Editing a minibinder against an Alcaligenaceae ATP-binding protein

The target is an ATP-binding protein from Alcaligenaceae: MPDSHDTLALPADLGAIPLALQWIEDLAERLGWPPRVTFGLTLSLDEALTNVVTYAFDPPGPGTPAITVSCQADDTRVKIELRDNGRPYDPTAGNPPSLVACLDEAQVGGHGVRLMRHYLDTLDYQHQDGWNCLTLVMTIA

The starting minibinder is: MEKLEEIIAEILKKYELTERPKRQEDDDNYYFRFALKGGRSLYLEFDKETEEAFFYLSIYYGDNR

Backbone model:
């Protein structure tokens, strides 16, 4: 499978979430990702982007808020990079979100970061030159 | 799979959904993402052998602890 690269600019608000999820699902279909890779990356991007839109721009910074998501993929792995120009915020050190067990099943404890690390081979955060960059990688078997 | 169908039916009822999400699967699991009202998603991974279900509900605003 040849290498692919795609980038999407997102609004810096909750409208970014459905756009990003549609974008990654379209990529998964076009590139034929295994279902576990699609599921893990979609869930991880959902959580990561929710953190950005919730925290990165409150309080507002001096510039126009910008969020981008990009994908590089080949036969062996998929790499997603989520970038924003908000205040430094490392989601890998954040508070645990509540997990909700459906329909009175036993409560499933866990954190969004722990859940992402369950699926992802790499979860890495860096802040450089005014940009947060979160890197998500899954291996294609 | 009677247990999986019961779980899906309960999710559809609880969140007042009229359509099932697309089922994805590999050798080990079924995977679902339920798009909920308000822009949240409920993620379900179901193990075909053990019949264990894992759920994750995406959370916005003030739900962090």
């Amino acid at each position: 499978m040849p290498d692919s690269h795609d980038t999407l600019a997102l609004p810096a608000d909750l409208g970014a979430i459905p756009l990003a999820l549609q974008w990654i699902e379209d990529l998964a279909e076009r590139l034929g990702w295994p279902p576990r890779v699609t599921f893990g990356l979609t869930l991880s991007l959902d959580e990561a982007l929710t953190n950005v839109v919730t925290y990165a721009f409150d309080p507002p910074g001096p510039g126009t808020p910008a969020i981008t998501v990009s994908c590089q993929a080949d036969d062996t792995r998929v790499k997603i990079e989520l970038r924003d120009n908000g205040r430094p915020y490392d989601p890998t050190a954040g508070n645990p979100p509540s997990l909700v067990a459906c329909l009175d099943e036993a409560q499933v404890g866990g954190h969004g970061v722990r859940l992402m690390r369950h699926y992802l081979d790499t979860l890495d955060y860096q802040h450089q030159d005014g940009w947060n960059c979160l890197t998500l990688v899954m291996t294609i078997a | 799979m009677e247990k999986l169908e019961e779980i899906i039916a309960e999710i559809l009822k609880k969140y007042e959904l009229t359509e099932r999400p697309k089922r994805q699967e590999d050798d080990d699991n079924y995977y679902f993402r339920f798009a909920l009202k308000g822009g949240r998603s409920l993620y379900l991974e179901f193990d075909k052998e053990t019949e264990e279900a894992f759920f994750y509900l995406s959370i916005y605003y003030g739900d962090n602890r």

All structures and binding effects here are computed rather than measured, so they may be mistaken.

Round 1 makes p.Tyr31Leu and p.Phe54Tyr, and the predicted effect is strongly negative. In the starting binder, Tyr31 on strand 2 lies against target Pro35, Arg36 and Phe39, while Phe54 on strand 4 meets target Leu99 and Leu115. The variant cannot be placed reliably. Removing a broad ring or bringing a hydroxyl near leucines could each be costly. The starting design remains the incumbent, the best so far.

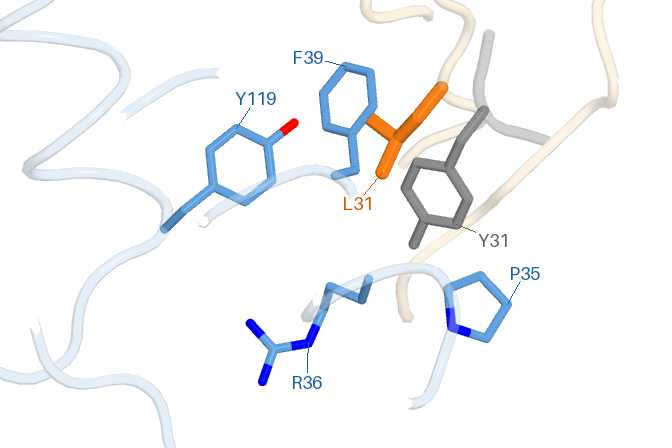
The p.Tyr31Leu site, with the old side chain gray, the new one orange, and target Pro35, Arg36, Phe39 and Tyr119 blue. Only one of the repeated predictions is pictured each time, with dashes for its possible hydrogen bonds; the text counts only contacts that most of the models share.

Round 2 pairs p.Arg33Pro with p.Leu57Phe and is predicted to impair binding severely. Binder Arg33, on strand 2, forms a salt bridge with target Glu25 in the incumbent, whereas Leu57 on strand 4 has no consistent target partner. No dependable complex emerges. Proline lacks a backbone NH and may disrupt the strand, though its effect is not isolated. Neither edit is kept.

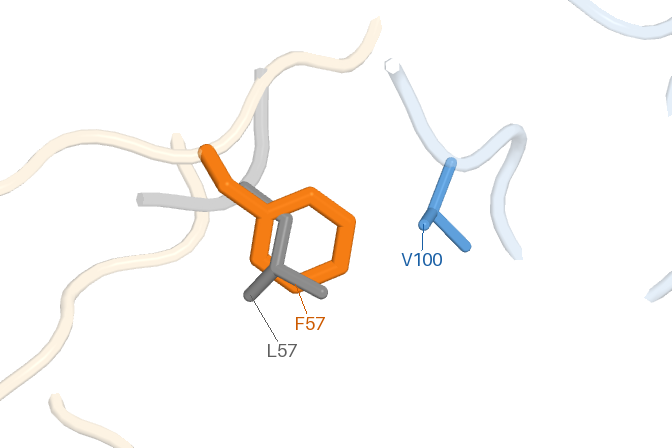
The p.Leu57Phe site near target Val100, with the variant overlaid on the earlier design's pose.

Round 3 combines p.Phe55Met, p.Ile59Val and p.Asp63Glu, with an essentially neutral predicted effect. On binder strand 4, Phe55 rests against target Cys102, while methionine only grazes target Leu103, Ala106 and Gln107. In the binder's loop, Val59 gains packing against target Val108, and position 63 stays unengaged. Binder Glu10 also loses its packing with target Leu103. Gains and losses may cancel, and the incumbent stays.

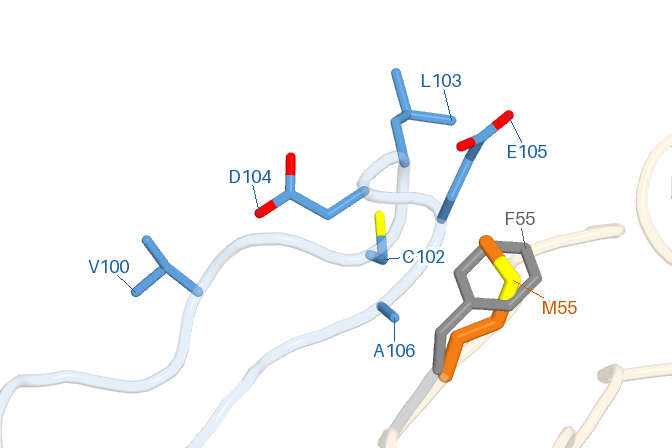
The p.Phe55Met site with target Val100, Cys102, Leu103 and Ala106.

Round 4 introduces p.Gly39Phe, which is predicted to improve binding. Glycine at this spot on binder strand 3 makes no lasting contact, but the new ring reaches Leu14, Ile17 and Pro18 on a target helix. Since the edit comes alone, it earns the credit, probably because it covers a hydrophobic patch that glycine leaves open. This variant becomes the incumbent.

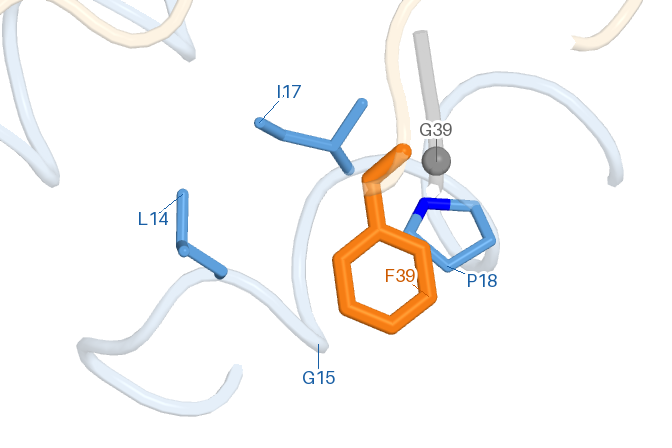
The p.Gly39Phe site with target Leu14, Gly15, Ile17 and Pro18.

Round 5 tries p.Glu10Tyr with p.Asp26Thr, and the predicted effect is sharply negative. Binder Glu10, on helix 1, leans on target Leu103 near the similarly charged Asp104, and binder Asp26 on strand 1 brushes target Arg36. Removing a charge repulsion might seem helpful, yet the variant has no trustworthy bound arrangement. The contacts do not explain so large a loss, and both edits are dropped.

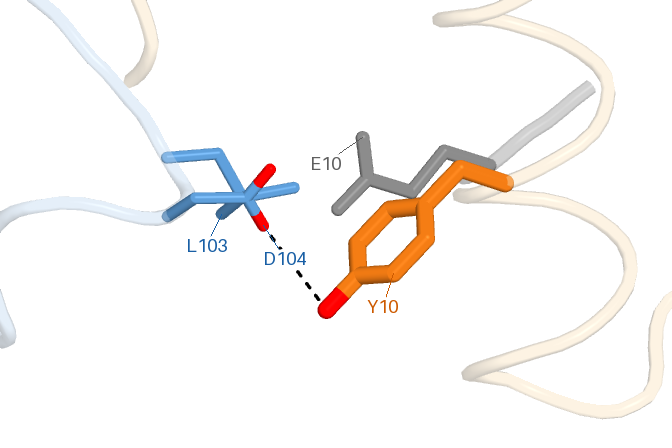
The p.Glu10Tyr site beside target Leu103 and Asp104.

In round 6, p.Tyr31Val, p.Phe55Leu and p.Ile59Leu are together predicted to impair binding greatly. The incumbent's Tyr31 covers target Pro35, Arg36 and Phe39, its Phe55 lies along target Ala101 to Leu103, and its Ile59 skims target Thr50 and Gly109. The variant's placement is uncertain. Trading aromatic rings for smaller aliphatic groups plausibly removes too much packing surface, but no single edit can be blamed. The incumbent holds.

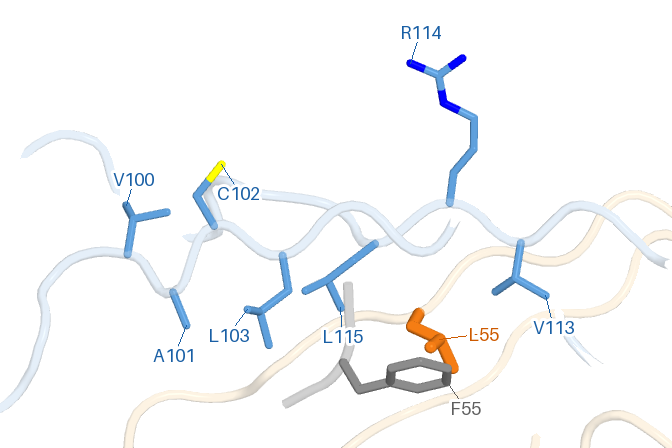
The p.Phe55Leu site with target Ala101, Cys102, Leu103 and Leu115.

Round 7 makes p.Arg33Tyr and p.Tyr61Thr, for a strongly negative predicted effect. Binder position 33 exchanges its salt bridge to target Glu25 for a glancing touch on Leu21. In the binder's loop, Tyr61 hydrogen-bonds to target Glu47 and Asn51 and lies against Thr50, Asn51, Thr54 and Tyr55, whereas threonine only just reaches target Val108. Losing that mix of polar and packing contacts may well contribute. The pair is discarded.

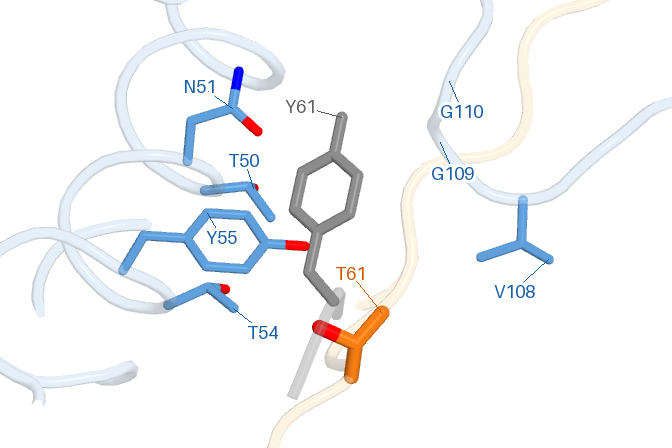
The p.Tyr61Thr site with target Thr50, Asn51, Thr54, Tyr55 and Val108.

Round 8 tests p.Tyr43Val, which is predicted to impair binding severely. Binder Tyr43, on strand 3, lies across Phe39, Thr42, Leu43 and Asp46 of a target helix and hydrogen-bonds to that aspartate. With valine, no convincing complex is found. Valine generally suits strands, so the likelier problem is that it offers neither the ring's reach nor its hydroxyl. Tyrosine stays.

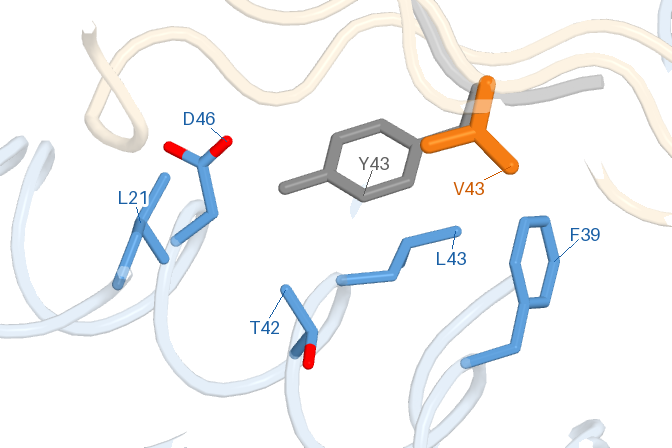
The p.Tyr43Val variant overlaid on the earlier design's pose, with target Phe39, Thr42, Leu43 and Asp46.

Round 9 brings p.Arg33Leu and p.Phe54Met, leaving predicted binding about the same. Binder Leu33 gives up the salt bridge to target Glu25 and only grazes Thr42. At binder position 54, packing moves from target Leu99 to Leu115 and Tyr119. Either the salt bridge is dispensable or the flexible methionine compensates, so its loss need not explain rounds 2 and 7. The incumbent is unchanged.

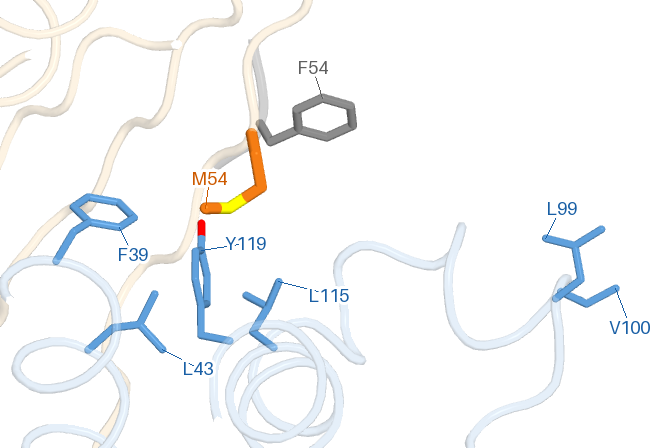
The p.Phe54Met site with target Leu99, Leu115 and Tyr119.

Round 10 joins p.Ser41Val to p.Phe55Tyr, and the predicted effect is negative. Binder position 41, on strand 3, lightly touches target Leu21 and Asp46 with either side chain. Binder Tyr55 keeps the packing along target Ala101 to Leu103 and adds a backbone-to-backbone hydrogen bond with Val100. Elsewhere, binder Arg33 gains contact with target Phe39, while binder Tyr61 leaves target Tyr55. These contacts give no clear cause, and the pair is not kept.

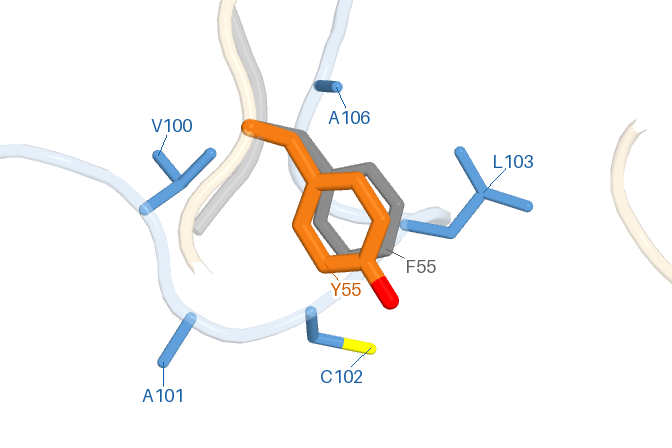
The p.Phe55Tyr site with target Val100, Ala101, Cys102 and Leu103.

Round 11 takes p.Phe55Tyr alone, and its predicted effect is neutral. The ring again follows target Ala101 to Leu103, with added packing and the same backbone hydrogen bond at target Val100. This points to p.Ser41Val as the liability in round 10, perhaps because a branched nonpolar group suits the neighborhood of target Asp46 less than serine does. The incumbent keeps Phe55.

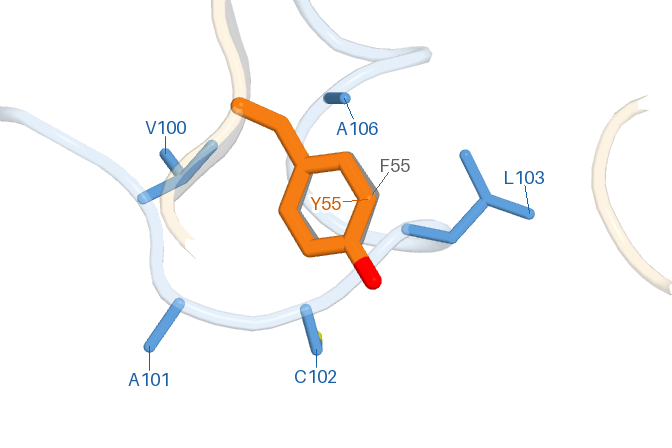
The p.Phe55Tyr site with target Val100 to Leu103 and Ala106.

In round 12, p.Tyr31His and p.Phe32His are predicted to impair binding heavily. Both sit on binder strand 2, where Tyr31 covers target Pro35, Arg36 and Phe39, and binder Phe32 scarcely meets that phenylalanine. The variant finds no reliable position. The smaller, more polar histidines may weaken interface packing or the binder's own fold, and neither is carried forward.

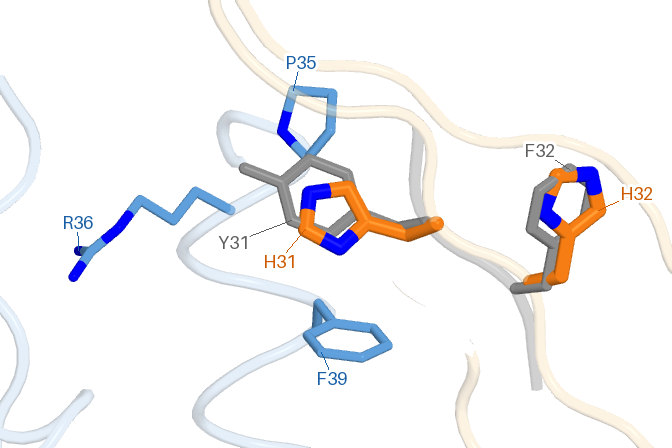
The p.Tyr31His and p.Phe32His variant overlaid on the earlier design's pose, with target Pro35, Arg36 and Phe39.

Round 13 applies p.Glu10His and p.Glu45Ile, with a negative predicted effect. Binder position 10 still rests on target Leu103. On binder strand 3, Glu45 lies against target Phe39 and Tyr119 and hydrogen-bonds to the latter, while isoleucine retains only the Phe39 contact. The binder also shifts on the target. The lost bond, isoleucine's branched shape or the histidine could each contribute. The incumbent stands.

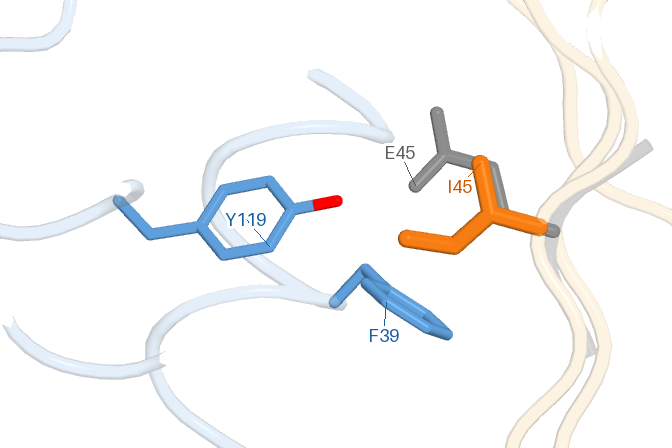
The p.Glu45Ile site with target Phe39 and Tyr119.

Round 14 tests p.Tyr43Met, and the predicted effect is strongly negative. Unlike the incumbent, whose Tyr43 spans target Phe39, Thr42, Leu43 and Asp46, the variant yields no credible complex. Methionine is longer than valine and also fares badly, suggesting that hydrophobicity alone is insufficient. The site probably needs the flat ring, its hydrogen bond to target Asp46, or both. Tyrosine is retained.

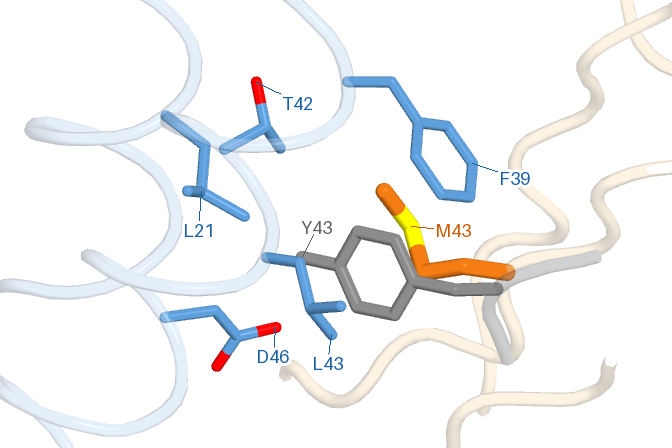
The p.Tyr43Met site with target Leu21, Phe39, Thr42, Leu43 and Asp46.

Round 15 combines p.Glu45Met and p.Ile59Lys and is predicted to improve binding. Binder Met45 keeps target Phe39 but loses Tyr119, as isoleucine does, so that hydrogen bond appears expendable. In the binder's loop, Ile59 only skims the surface, whereas Lys59 forms a salt bridge with target Glu47, hydrogen-bonds to Asn51 and lies along Thr50, Val108 and Gly109. Binder Gln24 gains target Pro35, and binder Tyr61 leaves target Tyr55 for Leu14, which binder Tyr60 releases. Lysine's long stem and charged tip offer an appealing explanation, but the edits are not separated. Both enter the incumbent.

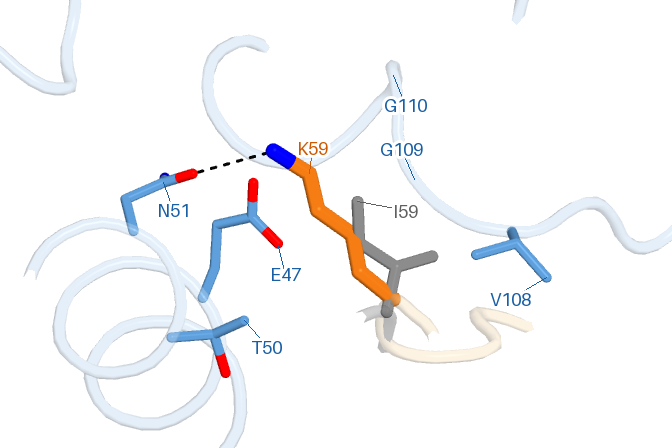
The p.Ile59Lys site with target Glu47, Thr50, Asn51, Val108 and Gly109.

Round 16 introduces p.Ser58Tyr, which is predicted to impair binding. Serine in this binder loop just brushes target Asp46 and Val108. Tyrosine presses against target Glu47, Thr50 and Asn51 and hydrogen-bonds to Asn51, but the binder moves. Its Phe55 gains target Ala106, its Ile11 and Lys14 lose target Leu103, and its Phe39 loses target Gly15. The bulky ring seems to buy local contacts at the expense of overall fit, and serine stays.

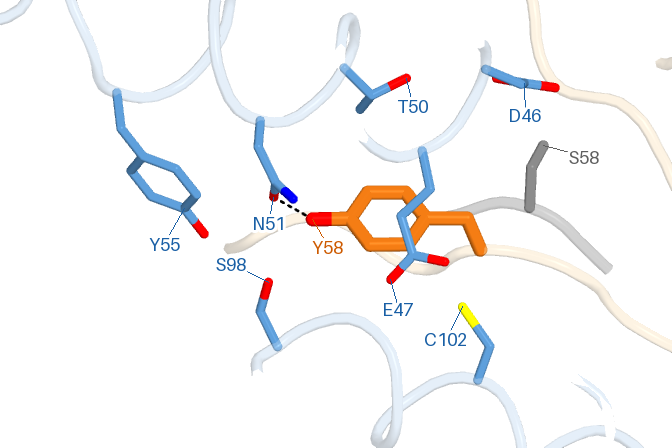
The p.Ser58Tyr site with target Asp46, Glu47, Thr50 and Asn51.

Round 17 makes p.Glu10Arg, p.Arg20Glu and p.Phe54Leu, and the predicted effect is positive. Binder position 10 loses its faint touch on target Leu103, and binder loop position 20 has no regular partner before or after. Binder Leu54 only grazes target Arg114 and Met116, where phenylalanine sits against Leu115. Meanwhile binder Arg65 gains packing with target Tyr55. The contacts do not readily explain the gain, and no edit can be singled out. All three are kept.

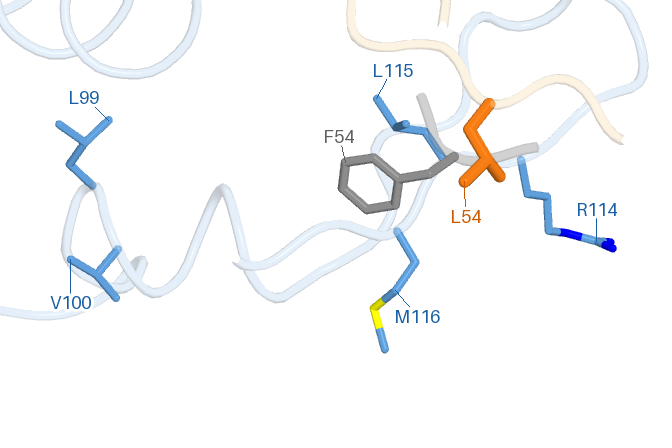
The p.Phe54Leu site with target Leu99, Arg114, Leu115 and Met116.

The best design overall carries p.Glu10Arg, p.Arg20Glu, p.Gly39Phe, p.Glu45Met, p.Phe54Leu and p.Ile59Lys. It is predicted to bind far better than the start, with a confidently modelled interface. Its sequence is: MEKLEEIIARILKKYELTEEPKRQEDDDNYYFRFALKGFRSLYLMFDKETEEALFYLSKYYGDNR

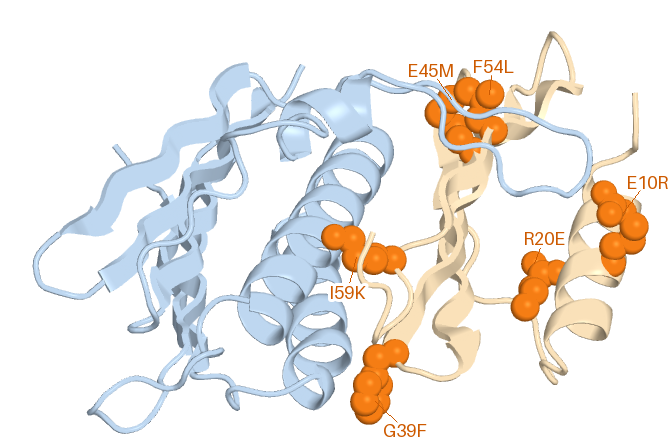
The whole final complex, with the target pale blue, the binder pale orange and side chains that differ from the start as orange spheres.

For this target, the predictions favor aromatic side chains presented from the binder's strands onto the target's helices. The clearest cases are binder Tyr43, against target Phe39, Thr42, Leu43 and Asp46, and binder Phe39, over target Leu14, Gly15 and Pro18. Binder Tyr31, on target Pro35, Arg36 and Phe39, also looks worth keeping, although it is only ever replaced alongside other edits. Binder Tyr56 contacts target Leu43, Glu47 and Leu115 but is untested.

Around that core, the predictions favor binder Met45 together with Lys59, which in the final model meets target Thr50 and Asn51 without the salt bridge to Glu47. Binder Tyr61 rests on target Leu14, and binder Arg65 reaches target Asn51 and Tyr55. Binder Lys22 and Arg33 pair with target Glu29 and Glu25, though binder positions 33, 54 and 55 tolerate some substitutions. On the binder, the predictions argue against aliphatic replacements for Tyr43, a bulky ring at 58 and probably valine at 41, and less certainly against proline at 33 or shrinking Tyr31 or Tyr61.